The target is a DUF7455 domain-containing protein from Actinomycetes: MTGTLTPTKPLTALDRCDRCGAQAYLRAILPSGGELLFCAHHGRQHAAALRARGAEIRDESARLIESPSVSRGR

The starting binder is a nanobody (VHH) of 122 residues: QVQLQESGGGLVQAGGSLRLSCAVSGSSISDYFLDWYRQAPGKQRELVASLLVDDITDYADSVKGRFTITRDNAKNTVYLQMNSLKPEDTAVYYCHADRRRSAGYPGAPDYWGQGTQVTVSS

The predicted pose of the binder on its target:
Amino acid sequence: MTGTLTPTKPLTALDRCDRCGAQAYLRAILPSGGELLFCAHHGRQHAAALRARGAEIRDESARLIESPSVSRGR
Amino acid sequence: QVQLQESGGGLVQAGGSLRLSCAVSGSSISDYFLDWYRQAPGKQRELVASLLVDDITDYADSVKGRFTITRDNAKNTVYLQMNSLKPEDTAVYYCHADRRRSAGYPGAPDYWGQGTQVTVSS
Repeated sequence: MTGTLTPTKPLTALDRCDRCGAQAYLRAILPSGGELLFCAHHGRQHAAALRARGAEIRDESARLIESPSVSRGR
Repeated sequence: QVQLQESGGGLVQAGGSLRLSCAVSGSSISDYFLDWYRQAPGKQRELVASLLVDDITDYADSVKGRFTITRDNAKNTVYLQMNSLKPEDTAVYYCHADRRRSAGYPGAPDYWGQGTQVTVSS
């Protein structure tokens, strides 16, 4: 819900976690201007440390609950 | 052909310190996320420390304030300084590296060292 001048596209299945290659659900925008993408797991793992160094976190992991996953679960 | 080799493990009394080293060959460590994991007998491997971009560090709660991950790019080496060691820190410690995938190589492998034993006696 930021005041960015350019809307950031939502993450899709083509966006992959920088650590493991799973689907990304979290975007971290570094103060240096770079960005990292994380799956829900790595995003939860690192978000606090990234925020402490001034990264902007855009968390789309709520979309994980909305995804149609039919195989094993809830 | 990236290879990781840990060293510096050993037997130490509780309250003591050790410094683990992970020498990396075959690629520059500046291209990688760098981690230390540990695995105690009968337990699952757990993340201990991570070194992300811009020298951002992250630690497991159980080691915060006692362990410090650092790197030396000139020596292509990652370190884990372990202070105030406890018997609960006894484990095989593994160095781990994975390349940032934002450069368009989503299938790039991650790499593990063979492990170094740390034993903390009471």

Numbering is sequential along each chain, not by an antibody scheme. The site on the target combines a charged loop around D18 and R19, hydrophobic strand residues such as L30 and L36, and a helical surface from Q45 to R53. Initially, the binder's CDR1 and CDR3 meet the loop, while CDR2 lies against the strands and helical surface. All structures and binding effects described here come from computation and would need to be confirmed by experiment.

## Mutant 1

The binder changes D to E at position 35, T to S at 57 and R to L at 101. Originally, D35 forms a salt bridge with target R19, T57 grazes target A49, and R101 contacts target D18, R19 and C20. The mutant is predicted to bind far worse than the starting design, which remains the incumbent. It cannot be placed reliably, possibly because two loop contacts are disturbed together.

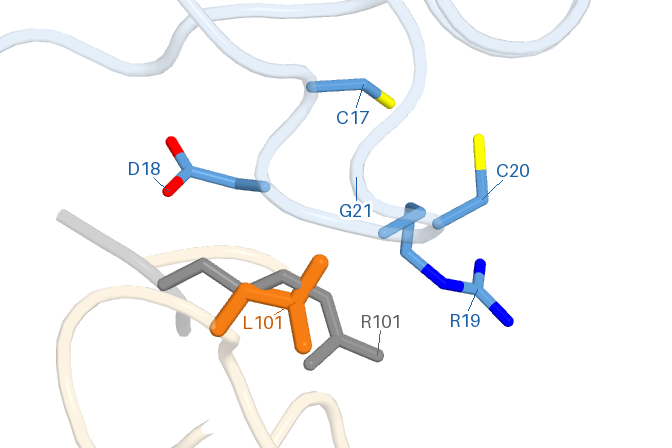
R to L at position 101, with the old side chain gray, the new one orange and target C17 to G21 blue. Each close-up shows one of several predicted models, with close polar atoms joined by dashes; the text goes by what most predictions agree on, which may be fewer bonds.

## Mutant 2

F to V at position 33 replaces a CDR1 ring resting against target D18, R19 and L36. Predicted binding is worse. No dependable pose emerges, and valine may be too short to fill the ring's space.

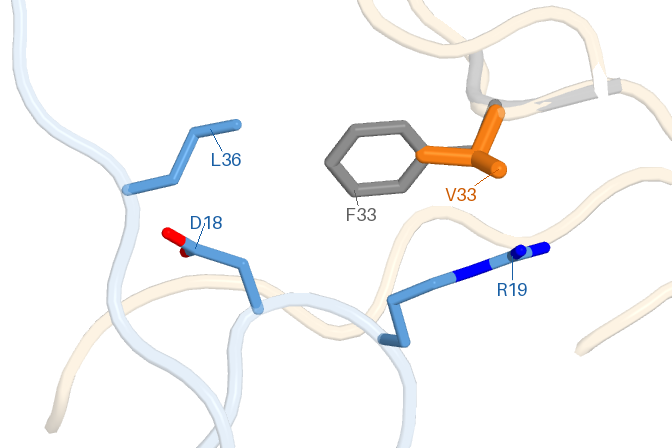
F to V at position 33, overlaid on the earlier pose beside target D18, R19 and L36.

## Mutant 3

In CDR3, R to F at position 100 alters a residue that only brushes target D18, E35 and L36. The mutant is predicted to bind about as well and is not kept. F100 lies against target L36, while binder R101 loses its packing with target C20, so gain and loss may cancel.

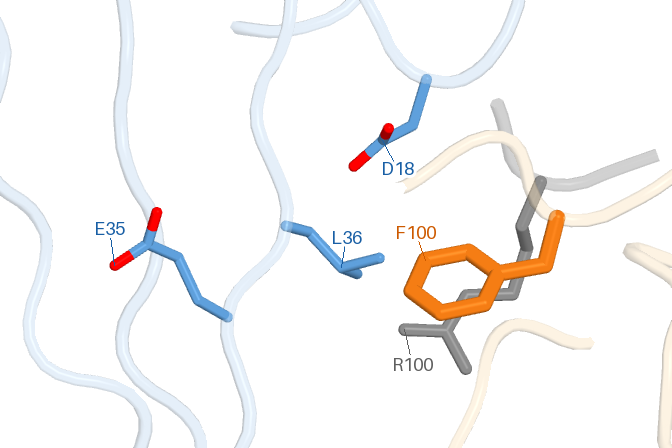
R to F at position 100, near target D18, E35 and L36.

## Mutant 4

F to Y at position 33 adds a hydroxyl to the ring touching target D18, R19 and L36. This mutant is predicted to bind better and becomes the incumbent. Y33 packs against target D18, R19 and F38, and both it and binder S102 gain hydrogen bonds to D18. Tyrosine probably suits this boundary between loop and strand because it keeps an aromatic face while offering the aspartate a donor.

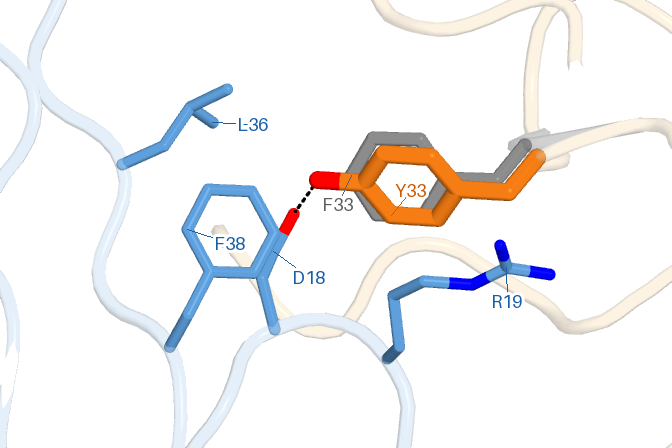
F to Y at position 33, with target D18, R19, L36 and F38.

## Mutant 5

Y to F at position 33 accompanies D to A at 98 and D to S at 110. In the incumbent, Y33 bonds to target D18, D98 forms salt bridges with target R19 and R74, and D110 grazes that same R74. The combination is predicted to bind worse. F33 touches only target D18 and L36, A98 and S110 make no stable contact, and binder R101 and S102 lose hydrogen bonds to D18. A thinner polar network around the loop is the likely cause.

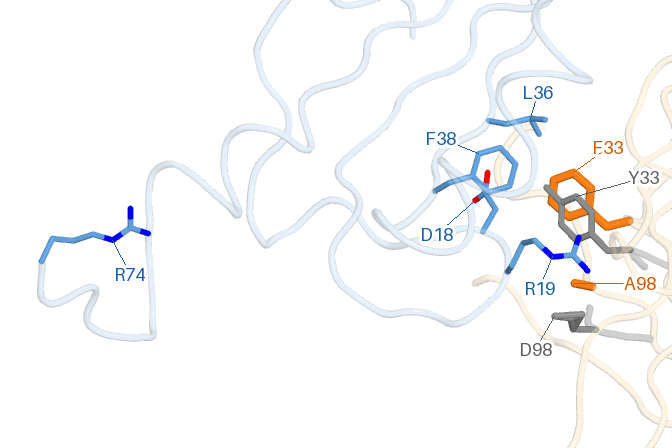
Y to F at position 33 and D to A at 98, with target D18, R19, L36, F38 and R74.

## Mutant 6

The replacements are Y to R at position 33, D to G at 35 and D to P at 110. The old residues respectively bond to target D18, pair with target R19 and skim target R74. Binding is predicted to be far worse, and no reliable pose is found. Adding a positive charge while removing an acid near target R19 plausibly creates repulsion.

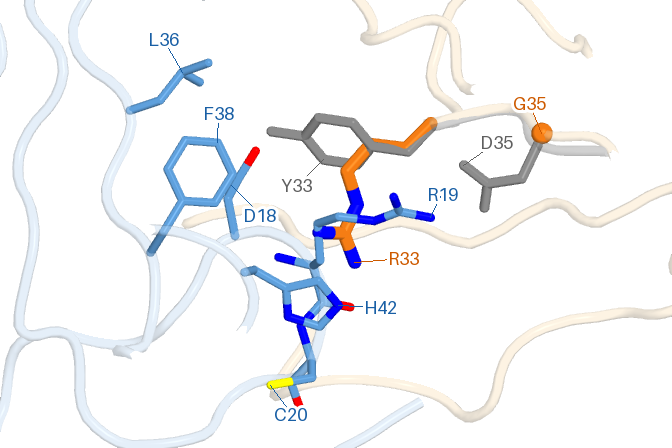
Y to R at position 33 and D to G at 35, overlaid on the earlier pose near target D18, R19 and F38.

## Mutant 7

R to S at position 99 shortens a CDR3 residue in marginal contact with target D18. Predicted binding is essentially unchanged, and the incumbent stays. Serine merely brushes target D18 and R19, suggesting that this side chain contributes little.

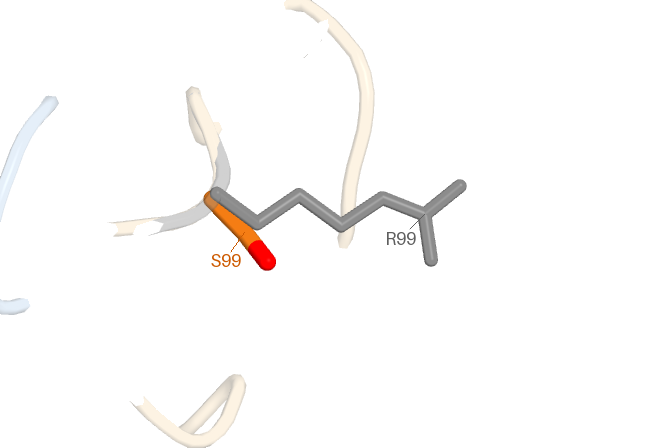
R to S at position 99, with no target residue near enough to draw.

## Mutant 8

This mutant combines D to E at position 35, D to N at 55 and R to L at 100. Beforehand, D35 pairs with target R19, the D55 backbone bonds to target R53, and R100 grazes target D18 and L36. It is predicted to bind far worse, and its placement is uncertain. Both mutants carrying E35 fare badly, hinting that the salt bridge needs aspartate's shorter reach, although neither isolates that replacement.

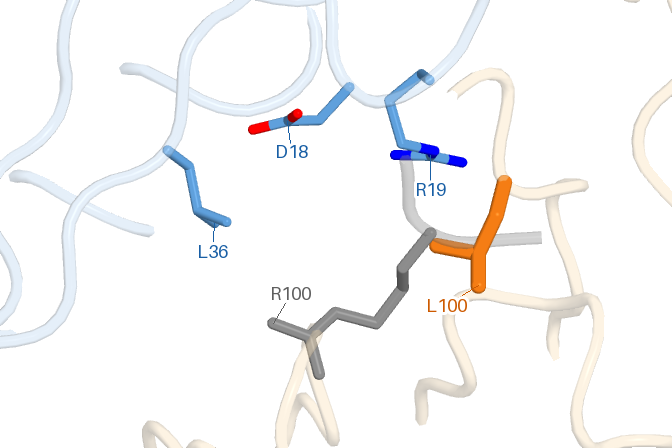
R to L at position 100, near target D18, R19 and L36.

## Mutant 9

D to G at position 55 removes the side chain of a CDR2 residue whose backbone bonds to target R53. The mutant is predicted to bind comparably and is not carried forward. Glycine keeps the backbone bond, which probably explains the tolerance.

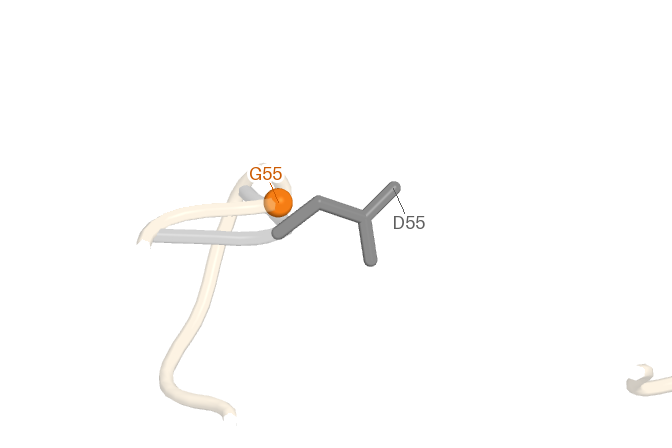
D to G at position 55, with no target residue close enough to show.

## Mutant 10

I to T at position 56 comes with D to G at 58 and D to N at 98. In the incumbent, I56 rests on target A49, L50 and R53, D58 bonds to target H46, and D98 pairs with target R19 and R74. The mutant is predicted to bind better, and all three replacements are kept.

T56 retains the packing and adds a hydrogen bond to target R53, whereas G58 has no stable contact. N98 bonds to target R19 and to the backbone of target D18 and R19. Binder D54 trades its bond with target S32 for contacts with target L30 and R53, including a salt bridge to the arginine. Binder R101 and S102 each lose a backbone bond to target D18. The new polar contacts may outweigh the losses, but no single replacement can be credited.

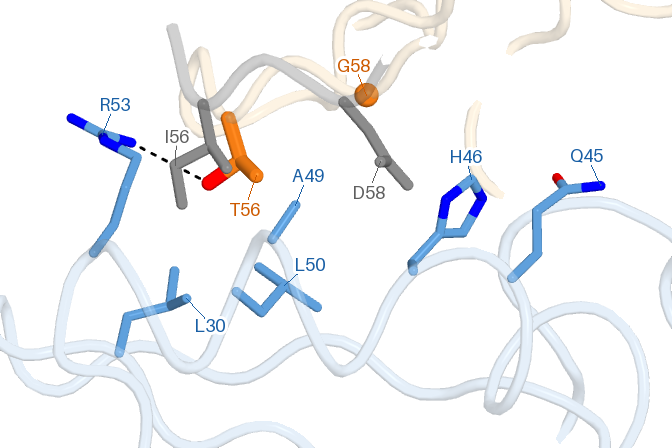
I to T at position 56 and D to G at 58, near target H46, A49, L50 and R53.

## Mutant 11

CDR3 changes G to R at position 107, A to P at 108 and D to H at 110. Neither G107 nor A108 has a lasting contact, and D110 only grazes target R19. Predicted binding is better, making this the incumbent. P108 packs against target R19 and C20, H110 bonds to the backbone of R19, and binder R101 gains packing with target R16. Binder N98, R100 and R101 each lose a bond to the target backbone, and R107 sits near the like charge of target R16. The added packing, perhaps with stiffening by proline, may compensate for these costs.

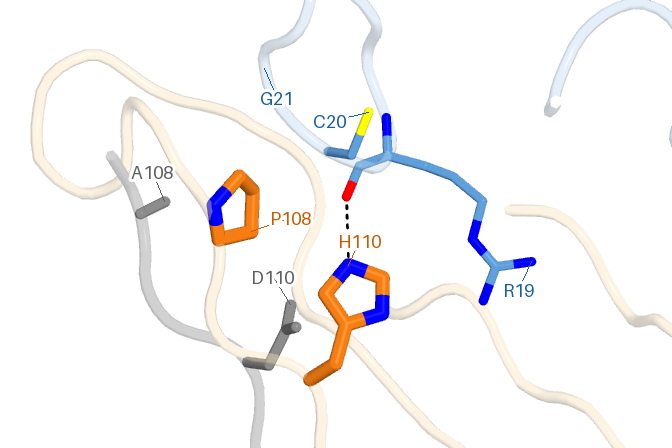
A to P at position 108 and D to H at 110, with target R19, C20 and G21.

## Mutant 12

L to I at position 34 alters a CDR1 residue with no stable target contact. The mutant is predicted to bind far worse. Isoleucine has no such contact either, so contacts do not explain the result. Its branching might disturb the fold that positions binder Y33 and D35.

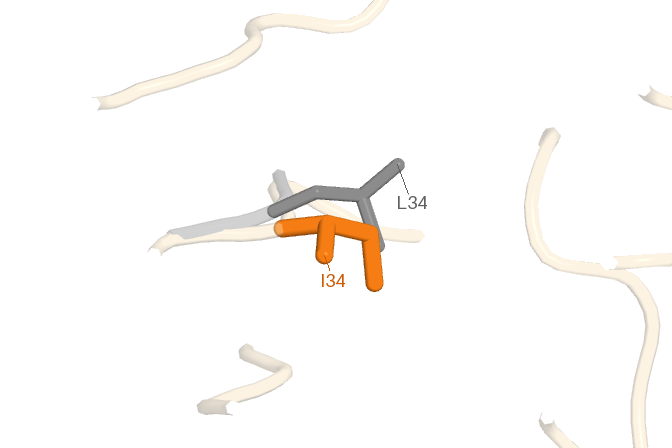
L to I at position 34, with the old binder overlaid on the new pose and no target residue near enough to draw.

## Mutant 13

Y to L at position 33 joins N to D at 98 and R to Y at 107. The incumbent's Y33 and N98 bond to target D18 and R19 respectively, and its R107 lies near target R16. Far worse binding is predicted, without a trustworthy pose. Losing the ring and hydroxyl at 33 is a plausible cause, though the other replacements may contribute.

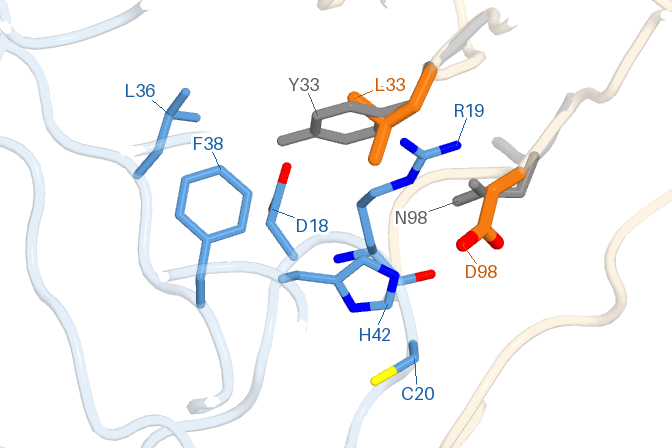
Y to L at position 33 and N to D at 98, overlaid on the earlier pose near target D18, R19 and F38.

## Mutant 14

Y to F at position 33, made alone, removes the hydroxyl that bonds to target D18. This mutant is predicted to bind far worse. The ring still meets target D18, R19 and F38, but the hydrogen bond is gone, and binder P108 and H110 lose contacts with R19. Binder R100 gains a bond to the backbone of target E35. The hydroxyl thus appears to help seat CDR3 as well as holding target D18.

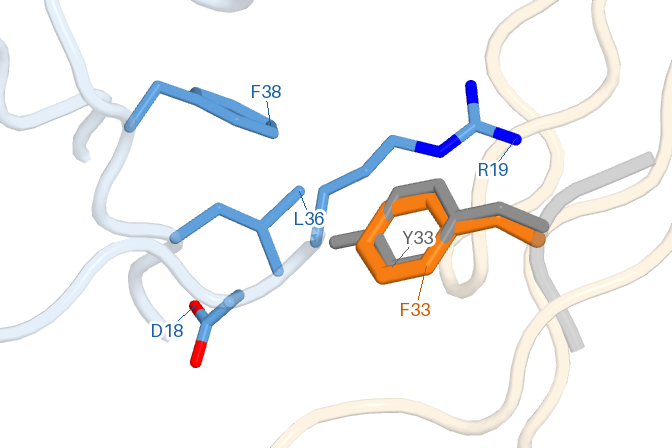
Y to F at position 33, beside target D18, R19, L36 and F38.

## Mutant 15

Here the replacements are G to E at position 58, H to D at 96 and P to Q at 108. G58 and H96 lightly touch target A49 and R19 respectively, while P108 rests on target R19 and C20. The prediction is far worse binding, with no well-defined pose. Loss of proline's packing or poor accommodation of the new acids could be responsible.

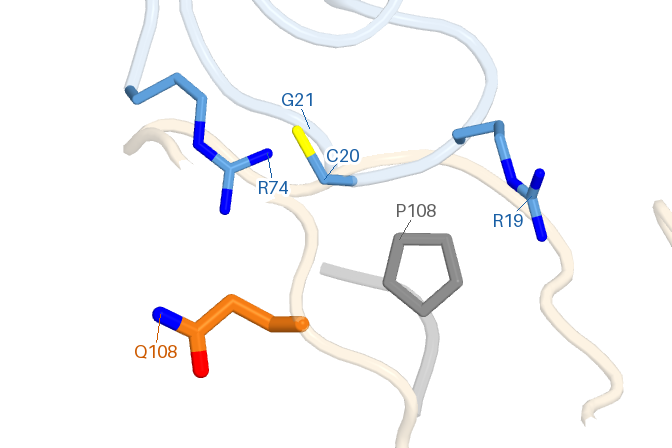
P to Q at position 108, overlaid on the earlier pose with target R19, C20, G21 and R74.

## Mutant 16

Y to F at position 33 is combined with N to G at 98 and R to F at 100. In the incumbent, Y33 bonds to target D18, R100 forms a salt bridge with it, and N98 bonds to target R19. The mutant is predicted to bind far worse. Its pose is unresolved, probably because the charged loop loses three polar partners.

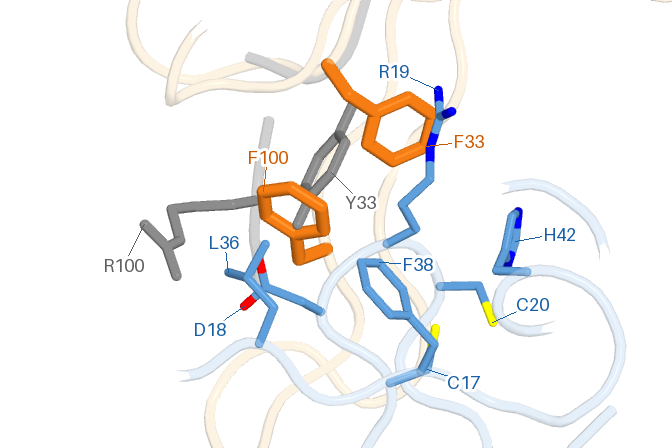
Y to F at position 33 and R to F at 100, overlaid on the earlier pose near target D18, R19, L36 and F38.

## Mutant 17

CDR2 changes S to D at position 50, D to P at 54 and T to F at 57. S50 and T57 skim target H46 and A49 respectively, while D54 touches target L30 and holds target R53 by a salt bridge and a backbone bond. Predicted binding is far worse, and the binder has no reliable placement. Proline cannot form that salt bridge and may distort CDR2, although its effect is not isolated.

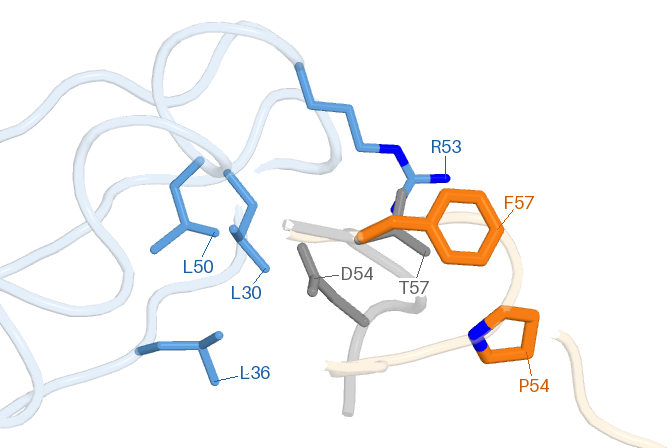
D to P at position 54 and T to F at 57, overlaid on the earlier pose with target L30, L36, L50 and R53.

## The resulting design

Mutant 11, which also carries the replacements of mutants 4 and 10, is the best overall and is predicted to bind far better than the start, with a confidently modelled interface.

Its sequence is: QVQLQESGGGLVQAGGSLRLSCAVSGSSISDYYLDWYRQAPGKQRELVASLLVDDTTGYADSVKGRFTITRDNAKNTVYLQMNSLKPEDTAVYYCHANRRRSAGYPRPPHYWGQGTQVTVSS

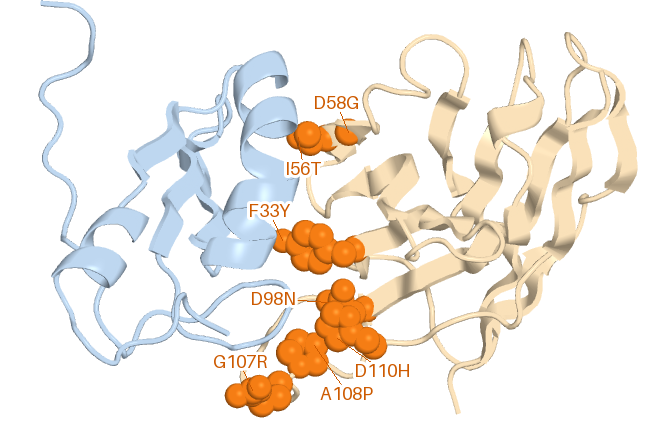
The whole final complex, with the target pale blue, the binder pale orange and side chains that differ from the start as orange spheres.

The predictions favor a binder that surrounds target D18 and R19 with polar partners. The clearest preference is tyrosine at binder position 33, supplying both a ring and a hydroxyl. Binder D35 and R100 offer complementary charges, and R101 adds packing and a backbone bond. Hydrogen-bonding N98 and H110 and a compact P108 complete the cover of target R19, although their support comes from combined replacements.

On the strands and helical surface, the favored design uses hydrophobic binder residues L47, L52 and V53, with an acid at 54 and a small hydroxyl side chain at 56 to engage target R53. Binder positions 55 and 99 tolerate the smaller residues tried. The predictions argue against replacing Y33, against isoleucine at 34 and, less certainly, against altering D35, placing proline at 54 or stripping polar partners from the target's charged loop.